Antibody substitutions against glycine cleavage system protein H

This site on glycine cleavage system protein H from Enterococcaceae poses a problem of mixed chemistry. Its strands and loops are crowded with aspartate and glutamate, with valine and isoleucine among them. A binder has to cover the nonpolar patches without stripping water from carboxylates that it cannot supply with a new partner.

Target sequence: MRKESKQLWLEKKENTITVGLTPELQEELGEVNFADIAELGSIEAEDVLAEVEASKTVIEINAPISGKIVERNDKADEDPSILNAEDEQKNWLVVLEDVAETDWQQLTE

Starting antibody Fv: VH: QVQLQESGPGLVAPSQSLSITCTVSGFSLTSHNVNWVRQPPGKGLEWLGMISWRGRTAYNSALKSRLSISKDNSKSQVFLKMNSLHTDDTARYYCARSRLSPLAYWGQGTTVTVSS VL: DIVLTQSPASLSASVGETVTITCRASGNVLFFLAWYQQKQGKSPQLLVYYTDNLEDGVPSRFSGSGSGTQYSLKINSLQPDDFGSYYCQHLPVRPKTFGGGTKLEIK

Backbone model:
């Protein structure tokens, strides 16, 4: 099950939600030079999830939903340009667990 | 409940330094960015700078040589210091927390008058 | 740095009218633009973020639009509470820049 905003794609599989960059945001950013992704652990909606520095701008990405970060895309620390990829196995930021179903349903708006 | 509150000196003489404290509640400074904005009487808003969740700072380029922003995460406080004050620095000073980059939560502001 | 030019600088209108305030950027700001309302003696309040997203609690008679270098805030059916100053803002994490403001006064 999948949801998208102008900034983020979210994909739900069983009890996990993967969050990554949309093609629209990738184009507006340009070439990503640095990414600072939140560490593993609890995150609340609106907490900073990542800051991304790119050739055209610097953006703050906030968590769209509360949960627990159980994986982060560590390859982006060494090679930030992976976040420019079209492949969602590369351009993801985090994997969340413990996301409330009511919160997920509200994201459909 | 997200709240920010500024506390400053009120009246300061020219050439002296200004120090303002922003005390926050309802969120952690390790998870959010805080910005400083000022507004001279009868005039528009001017961004002064910010301190990130990780402690990185950035400043308005026209004021950078006189500004310093720091924070104490454990006390939930953000500090603005401005050196070499001029009467043109008279303004209401705000701290504000961003959300998705716009400034979604504002303090009530504190007025600083620079006068001899 | 991006320079934002708001127009008009001031505007008089009656309750019930529809008004549009514009913000022109010196370069492409993409969708990274917000609008704030400031009532006399109060702190600014976020109205619209990322061009056209309404902040929670803001009445639906407010709407934002635009692309590239040209952006607008539209207020339908003005209410007495809508009078005050309006600011646009370019939204990278740093630097942030504000437009010069538009004062909306009751006619």
């Amino acid at each position: 099950m999948r949801k998208e905003s102008k900034q983020l794609w979210l994909e739900k599989k069983e009890n996990t939600i993967t969050v990554g960059l949309t093609p629209e945001l990738q184009e507006e950013l340009g070439e990503v030079n640095f990414a600072d992704i939140a560490e593993l652990g609890s995150i609340e909606a609106e907490d900073v999830l990542a800051e991304v520095e790119a050739s055209k701008t610097v953006i703050e990405i906030n968590a769209p939903i509360s949960g627990k970060i159980v994986e982060r895309n560590d390859k982006a620390d060494e090679d930030p340009s992976i976040l420019n990829a079209e492949d969602e196995q590369k351009n993801w930021l985090v994997v969340l667990e413990d996301v409330a179903e009511t919160d997920w349903q509200q994201l459909t708006e | 409940q997200v709240q920010l509150q500024e506390s400053g000196p009120g009246l300061v003489a020219p050439s002296q330094s200004l120090s303002i404290t922003c005390t926050v509640s309802g969120f952690s400074l390790t998870s959010h960015n805080v910005n400083w904005v000022r507004q001279p009487p009868g005039k528009g808003l001017e961004w002064l700078g910010m301190i990130s969740w990780r402690g990185r700072t950035a400043y308005n380029s026209a004021l950078k040589s006189r500004l310093s922003i720091s924070k104490d995460n454990s006390k939930s406080q953000v500090f603005l210091k401005m050196n070499s004050l001029h009467t043109d620095d008279t303004a209401r000073y705000y701290c504000a927390r961003s959300r998705l980059s716009p400034l979604a939560y504002w303090g009530q502001g504190t007025t600083v008058t620079v006068s001899s | 740095d991006i320079v934002l030019t708001q127009s008009p600088a001031s505007l008089s209108a009656s309750v019930g009218e529809t008004v549009t305030i514009t913000c022109r950027a010196s370069g492409n700001v993409l969708f990274f633009l917000a609008w704030y309302q400031q009532k006399q003696g109060k702190s600014p309040q976020l109205l619209v973020y990322y061009t056209d997203n309404l902040e929670d609690g803001v009445p639906s008679r407010f709407s934002g639009s635009g692309s590239g270098t040209q952006y607008s805030l539209k207020i339908n059916s003005l209410q007495p509470d809508d009078f005050g100053s309006y600011y646009c803002q370019h939204l990278p994490v740093r630097p942030k820049t504000f437009g010069g403001g538009t004062k909306l006064e009751i006619k």

All structures and outcomes described here are a structural model's predictions, plausible but never checked by measurement. The prefixes H: and L: mark the antibody's heavy and light chains, and residues without a prefix belong to the target. Numbering runs sequentially along each chain and follows no antibody scheme. Each mutant was made from the running best, initially the starting Fv, and compared with it.

Mutant 1. H:Ser98Ala, in CDR-H3, weakened predicted binding. The serine had formed a hydrogen bond with Glu60 on a target strand, whereas alanine only grazed that residue. Removing the hydroxyl probably left the carboxylate less well satisfied within the interface. The serine was kept.

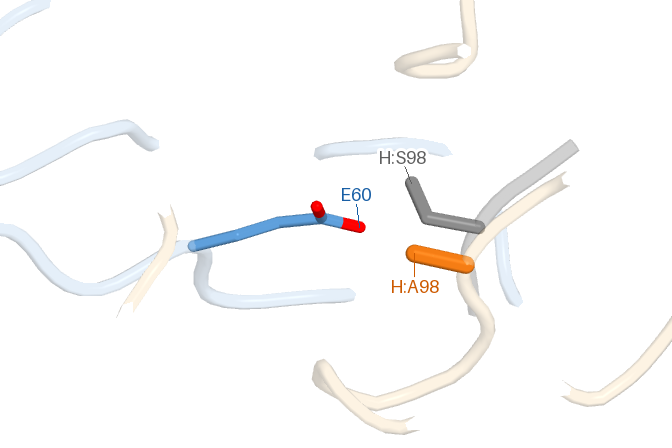
H:Ser98Ala beside Glu60, with the old side chain in gray, the new one in orange and the target in blue. Only one of the repeated predictions is pictured each time, with dashes for its possible hydrogen bonds; a bond that most other predictions lack is treated as absent in the text.

Mutant 2. With H:Ser31Ile, in CDR-H1, predicted binding was weaker. Both residues lay against Asp47 and made a backbone-to-backbone hydrogen bond with Val48, so the contacts did not explain the difference. A bulky, branched hydrocarbon may be a poor neighbour for this acidic loop. The substitution was dropped.

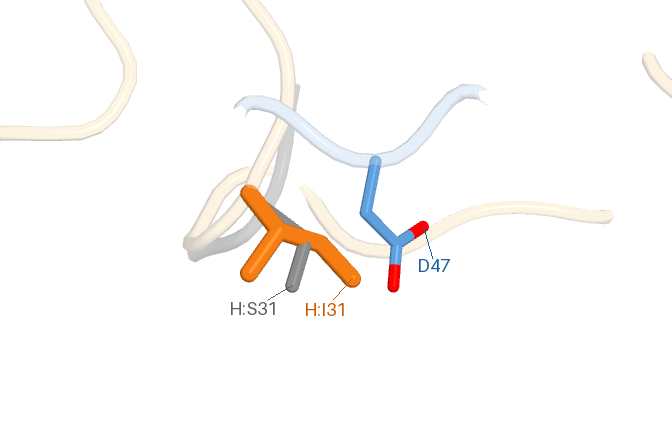
H:Ser31Ile beside Asp47.

Mutant 3. H:Arg54Leu, in CDR-H2, made predicted binding much weaker. The arginine had rested on Asp36 and formed salt bridges with Asp36 and Glu39. The mutant could not be placed reliably on the target, so its contacts were unknown. Leucine has neither the charge nor the reach to pair with these carboxylates, which suggested that the arginine was an anchor. It stayed in place.

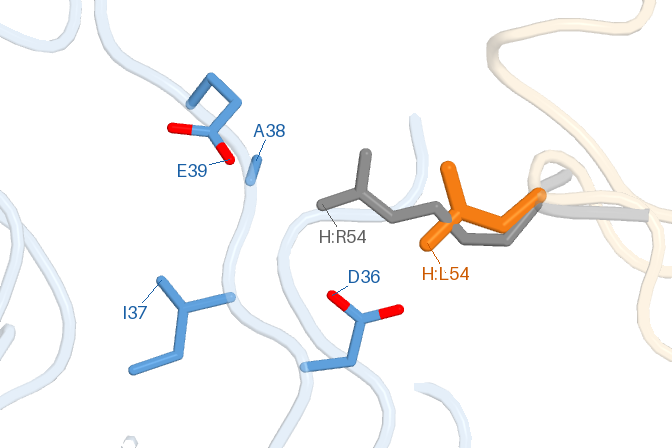
H:Arg54Leu overlaid on the earlier design's pose, with Asp36, Ile37, Ala38 and Glu39.

Mutant 4. Predicted binding was far weaker after L:Leu30Gly, in CDR-L1. The leucine had packed against Glu28 on a target helix, and without it no dependable binding arrangement emerged. Glycine removes the packing surface and also frees the backbone, so either lost contact or a looser loop could have been responsible. The leucine was retained.

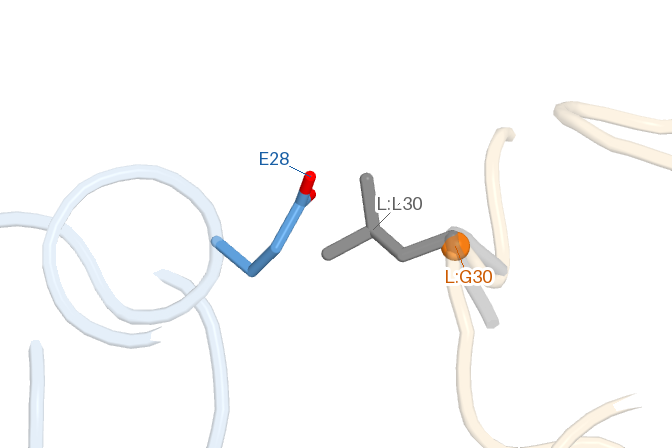
L:Leu30Gly overlaid on the earlier design's pose, near Glu28.

Mutant 5. L:Val93Tyr, in CDR-L3, left predicted binding essentially unchanged. Like valine, tyrosine made a backbone hydrogen bond with Val58 and lay along Val58, Ile59 and Glu60. It also reached Glu51, adding packing and a hydrogen bond. Elsewhere, H:Asn33 gained packing against Glu60, and L:Phe32 against Leu25. The position evidently had room for a ring, but the extra contacts brought no net benefit, perhaps because burying polar groups offset them. Valine was kept.

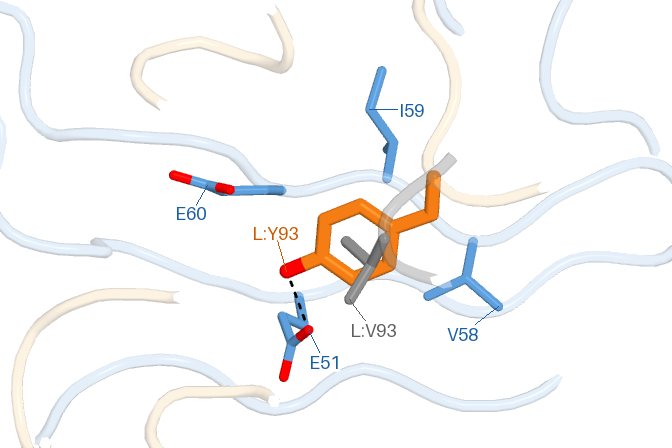
L:Val93Tyr with Glu51, Val58, Ile59 and Glu60.

Mutant 6. L:Phe32Gly, in CDR-L1, gave much weaker predicted binding. The phenyl ring had covered Thr57 and Ile59, and the glycine mutant had no well-defined position on the target. These branched strand residues offer nonpolar surface that suits an aromatic ring, and uncovering it probably removed an important hydrophobic contact. The running best did not change.

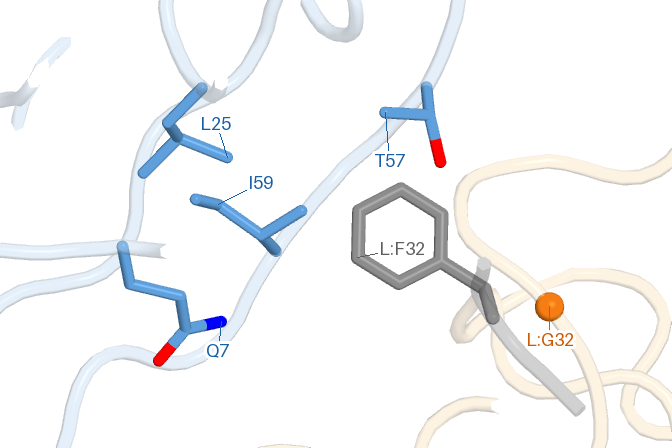
L:Phe32Gly overlaid on the earlier design's pose, with Gln7, Leu25, Thr57 and Ile59.

Mutant 7. Predicted binding stayed about the same with L:Arg94Lys, in CDR-L3. Arginine had formed salt bridges with Glu51 and Glu53, while lysine made neither and settled against Val58. The new packing, together with a positive charge still near an acidic surface, may have made up for the loss. With no clear gain, the arginine remained.

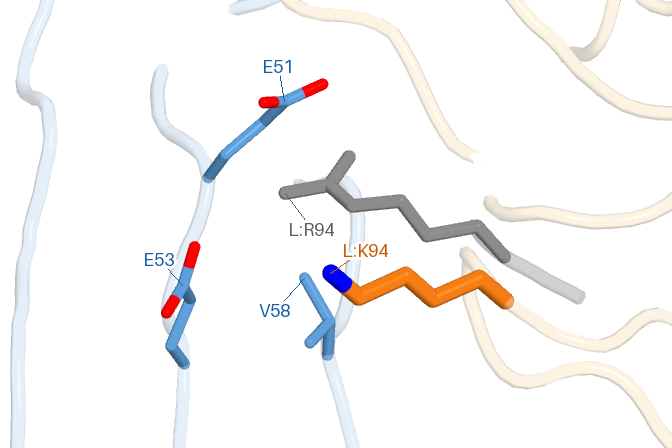
L:Arg94Lys with Glu51, Glu53 and Val58.

Mutant 8. L:Leu91Val, also in CDR-L3, strengthened predicted binding. Neither residue made a persistent contact with the target, so the contacts offered no explanation. The shorter, beta-branched side chain may have changed how the loop sat within the antibody, and thus how it presented its contacting residues. This mutant became the running best.

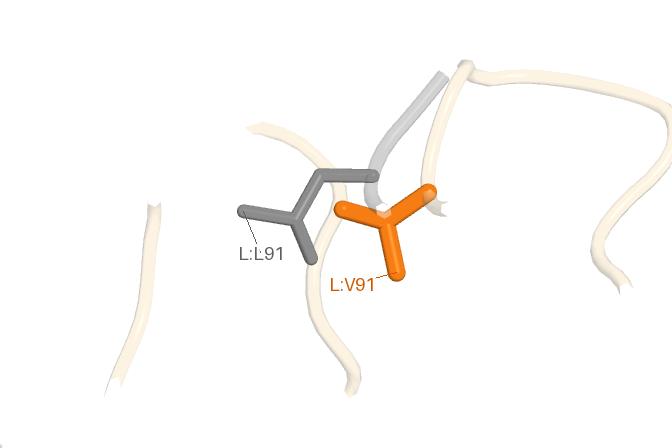
L:Leu91Val, with no target residue close enough to be drawn.

Mutant 9. L:Arg94Phe resulted in weaker predicted binding. The ring packed on Val58 and gave up the salt bridges with Glu51 and Glu53. The neighbouring L:Val93 lost its backbone hydrogen bond with Val58, H:Trp53 came away from Asp36, and L:Leu30 left Lys56, its packing partner in the running best. In exchange, H:His32 packed on Asp47 and bonded to the Glu46 backbone, and H:Ser101 bonded to the Glu60 backbone.

Lysine had given up the same salt bridges without a penalty, so their loss alone was an unlikely explanation. Removing the charge altogether, or disturbing the adjacent backbone pairing, may have mattered more. The substitution was not carried forward.

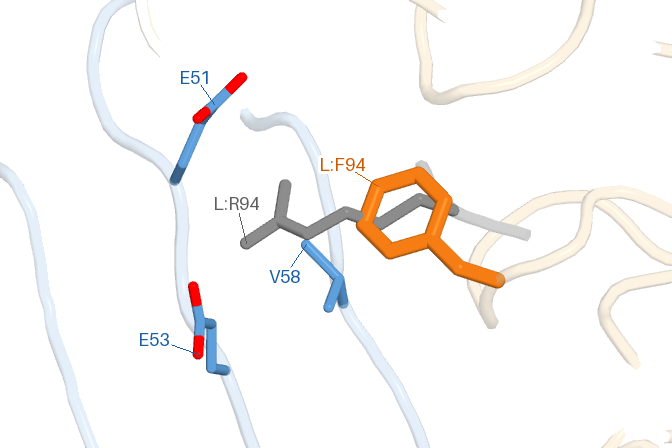
L:Arg94Phe with Glu51, Glu53 and Val58.

Mutant 10. With L:Phe31Ile, in CDR-L1, predicted binding became stronger. Phenylalanine had made no lasting contact with the target, whereas isoleucine packed against Glu28. A compact aliphatic side chain may fit the methylene portion of this glutamate better than a broad, flat ring does. The substitution joined L:Leu91Val in the running best.

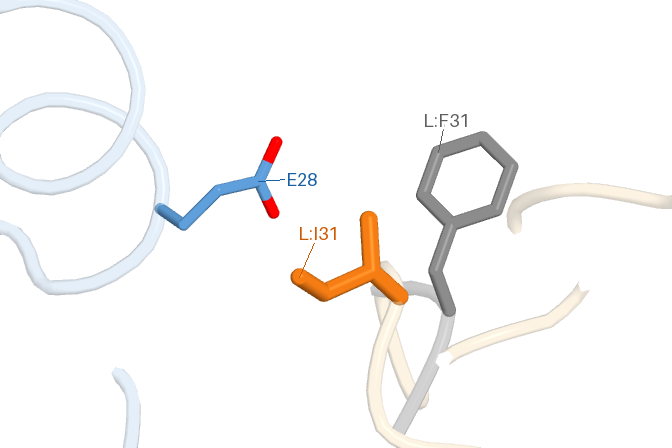
L:Phe31Ile beside Glu28.

Mutant 11. L:Ile31Ser, at the same position, weakened predicted binding. Serine did not maintain the contact with Glu28, and L:Tyr50 also lost its packing against Gln7. Although a hydroxyl can bond to a carboxylate, no such bond appeared here. Taken together, phenylalanine, isoleucine and serine suggested that this spot favored a medium-sized nonpolar side chain shaped to meet the helix. Isoleucine was kept.

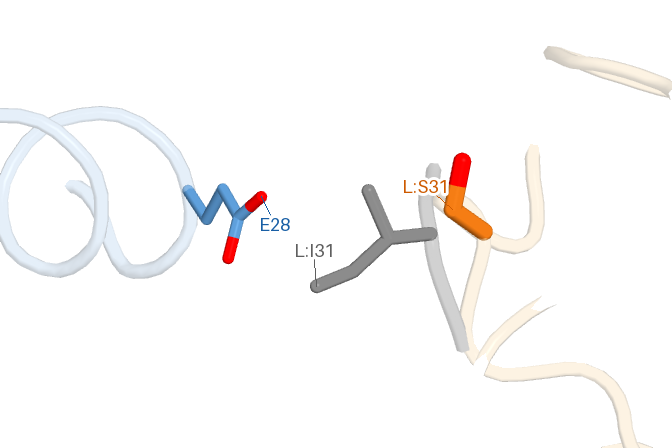
L:Ile31Ser beside Glu28.

Mutant 12. L:Leu30Gly, now made alongside L:Ile31 and L:Val91, again left predicted binding far weaker. In this background the leucine had lain against Lys56, and once more the glycine mutant could not be positioned with confidence. Having L:Ile31 on Glu28 did not make the leucine dispensable. Since the result was the same with either packing partner, the leucine may have supported the shape of CDR-L1 as well as touching the target. It was retained.

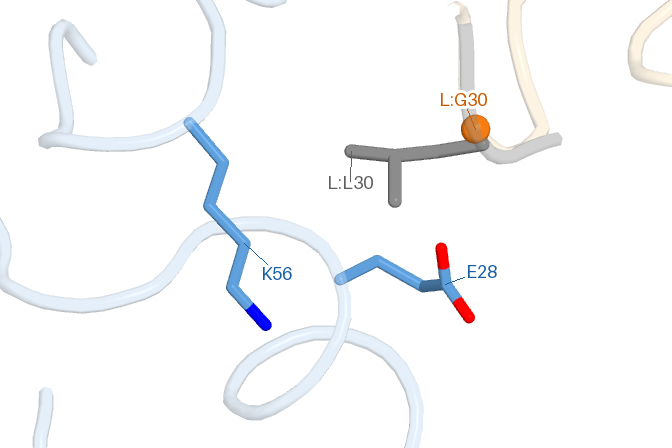
L:Leu30Gly overlaid on the earlier design's pose, with Glu28 and Lys56.

Mutant 13. Stronger predicted binding followed H:Pro102Ala, in CDR-H3. Neither proline nor alanine was in steady contact with the target, but other residues gained contacts. H:Ser101 formed a hydrogen bond with the Glu60 backbone, while H:Leu100 and the framework residue L:Tyr49 packed against Lys6. Releasing the proline's backbone constraint probably let the loop settle more closely onto the target. The alanine was carried forward in the new running best.

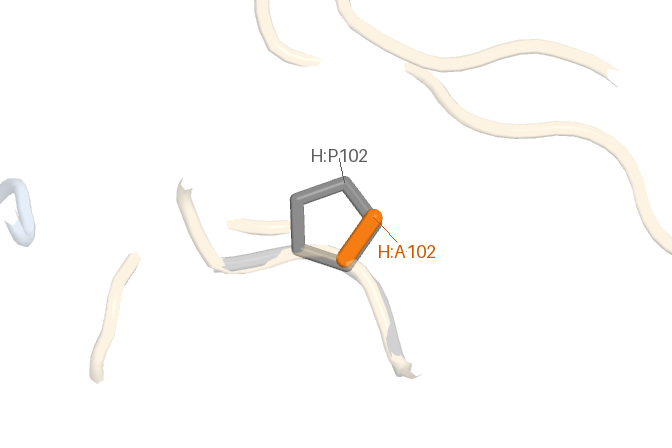
H:Pro102Ala, with no target residue close enough to be drawn.

Mutant 14. H:Ser31Gly made little difference to predicted binding. Glycine gave up the packing against Asp47 but preserved the backbone hydrogen bond with Val48. Alongside the weaker prediction for isoleucine, this suggested that the position worked mainly through its backbone and was best served by a small residue. Serine stayed.

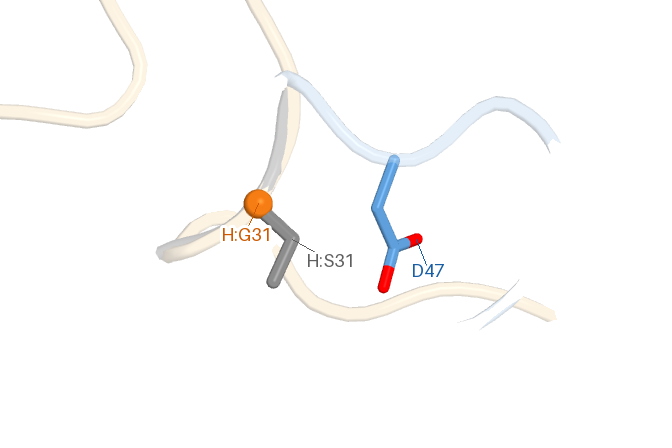
H:Ser31Gly beside Asp47.

Mutant 15. L:Arg94Lys, made on the current running best, gave weaker predicted binding. Lysine kept the salt bridge with Glu53 and packed on Val58, but did not pair with Glu51. That glutamate instead gained hydrogen bonds from H:Asn33 and H:Trp53, with the tryptophan also packing against it. Meanwhile L:Val93 lost its backbone hydrogen bond with Val58 and its contact with Ile59, and L:Tyr49 came away from Lys6.

The same substitution had been neutral in the starting Fv, so its effect depended on the background. Both unfavorable mutants at this position broke the L:Val93 backbone bond, suggesting that arginine helped to hold CDR-L3 against the strand. The arginine was kept.

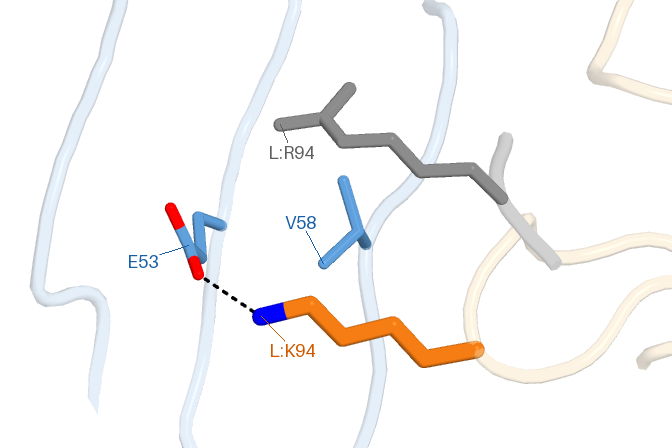
L:Arg94Lys with Glu53 and Val58, the earlier binder overlaid on the new pose.

The best design overall was mutant 13, which combined L:Leu91Val/L:Phe31Ile/H:Pro102Ala. Its predicted binding was much stronger than that of the starting Fv, and its interface was modelled with confidence.

Final antibody Fv: VH: QVQLQESGPGLVAPSQSLSITCTVSGFSLTSHNVNWVRQPPGKGLEWLGMISWRGRTAYNSALKSRLSISKDNSKSQVFLKMNSLHTDDTARYYCARSRLSALAYWGQGTTVTVSS VL: DIVLTQSPASLSASVGETVTITCRASGNVLIFLAWYQQKQGKSPQLLVYYTDNLEDGVPSRFSGSGSGTQYSLKINSLQPDDFGSYYCQHVPVRPKTFGGGTKLEIK

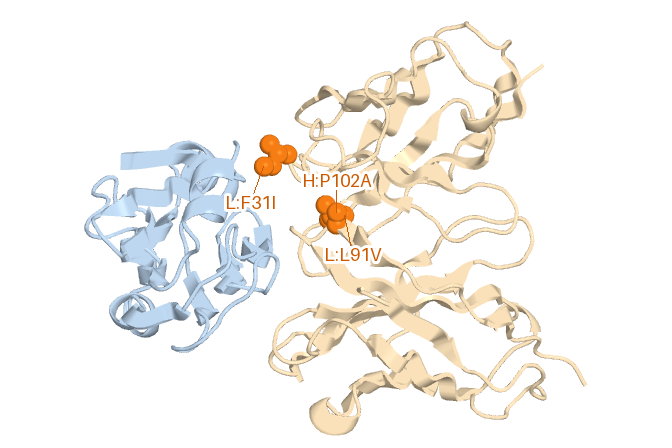
The whole final complex, with the target in pale blue, the binder in pale orange and the side chains that differ from the start as orange spheres.

Overall, the predictions favored a binder that met the target's carboxylates with charged or hydrogen-bonding side chains. The clearest cases were H:Arg54 at Asp36 and Glu39, the H:Ser98 hydroxyl at Glu60, and L:Arg94 at Glu51 and Glu53. H:Arg56 also paired with Asp36 and Glu51 in the final model, as did H:Arg97 and H:Arg99 with Glu46, although none of these was varied.

From CDR-L1 the predictions favored nonpolar packing: an aromatic L:Phe32 over Thr57 and Ile59, and aliphatic side chains at L:Leu30 and L:Ile31, against Lys56 and Glu28. The backbone bond to Val48 was best served by a small residue at H:31, while the one to Val58 tolerated valine or tyrosine at L:93. Just behind the interface, valine was preferred to leucine at L:91 and alanine to proline at H:102. The changes to avoid, on these predictions, were replacing the tested arginines with hydrophobic residues, removing the H:Ser98 hydroxyl, trimming the nonpolar side chains of CDR-L1 to glycine or serine, and placing a bulky hydrocarbon beside Asp47.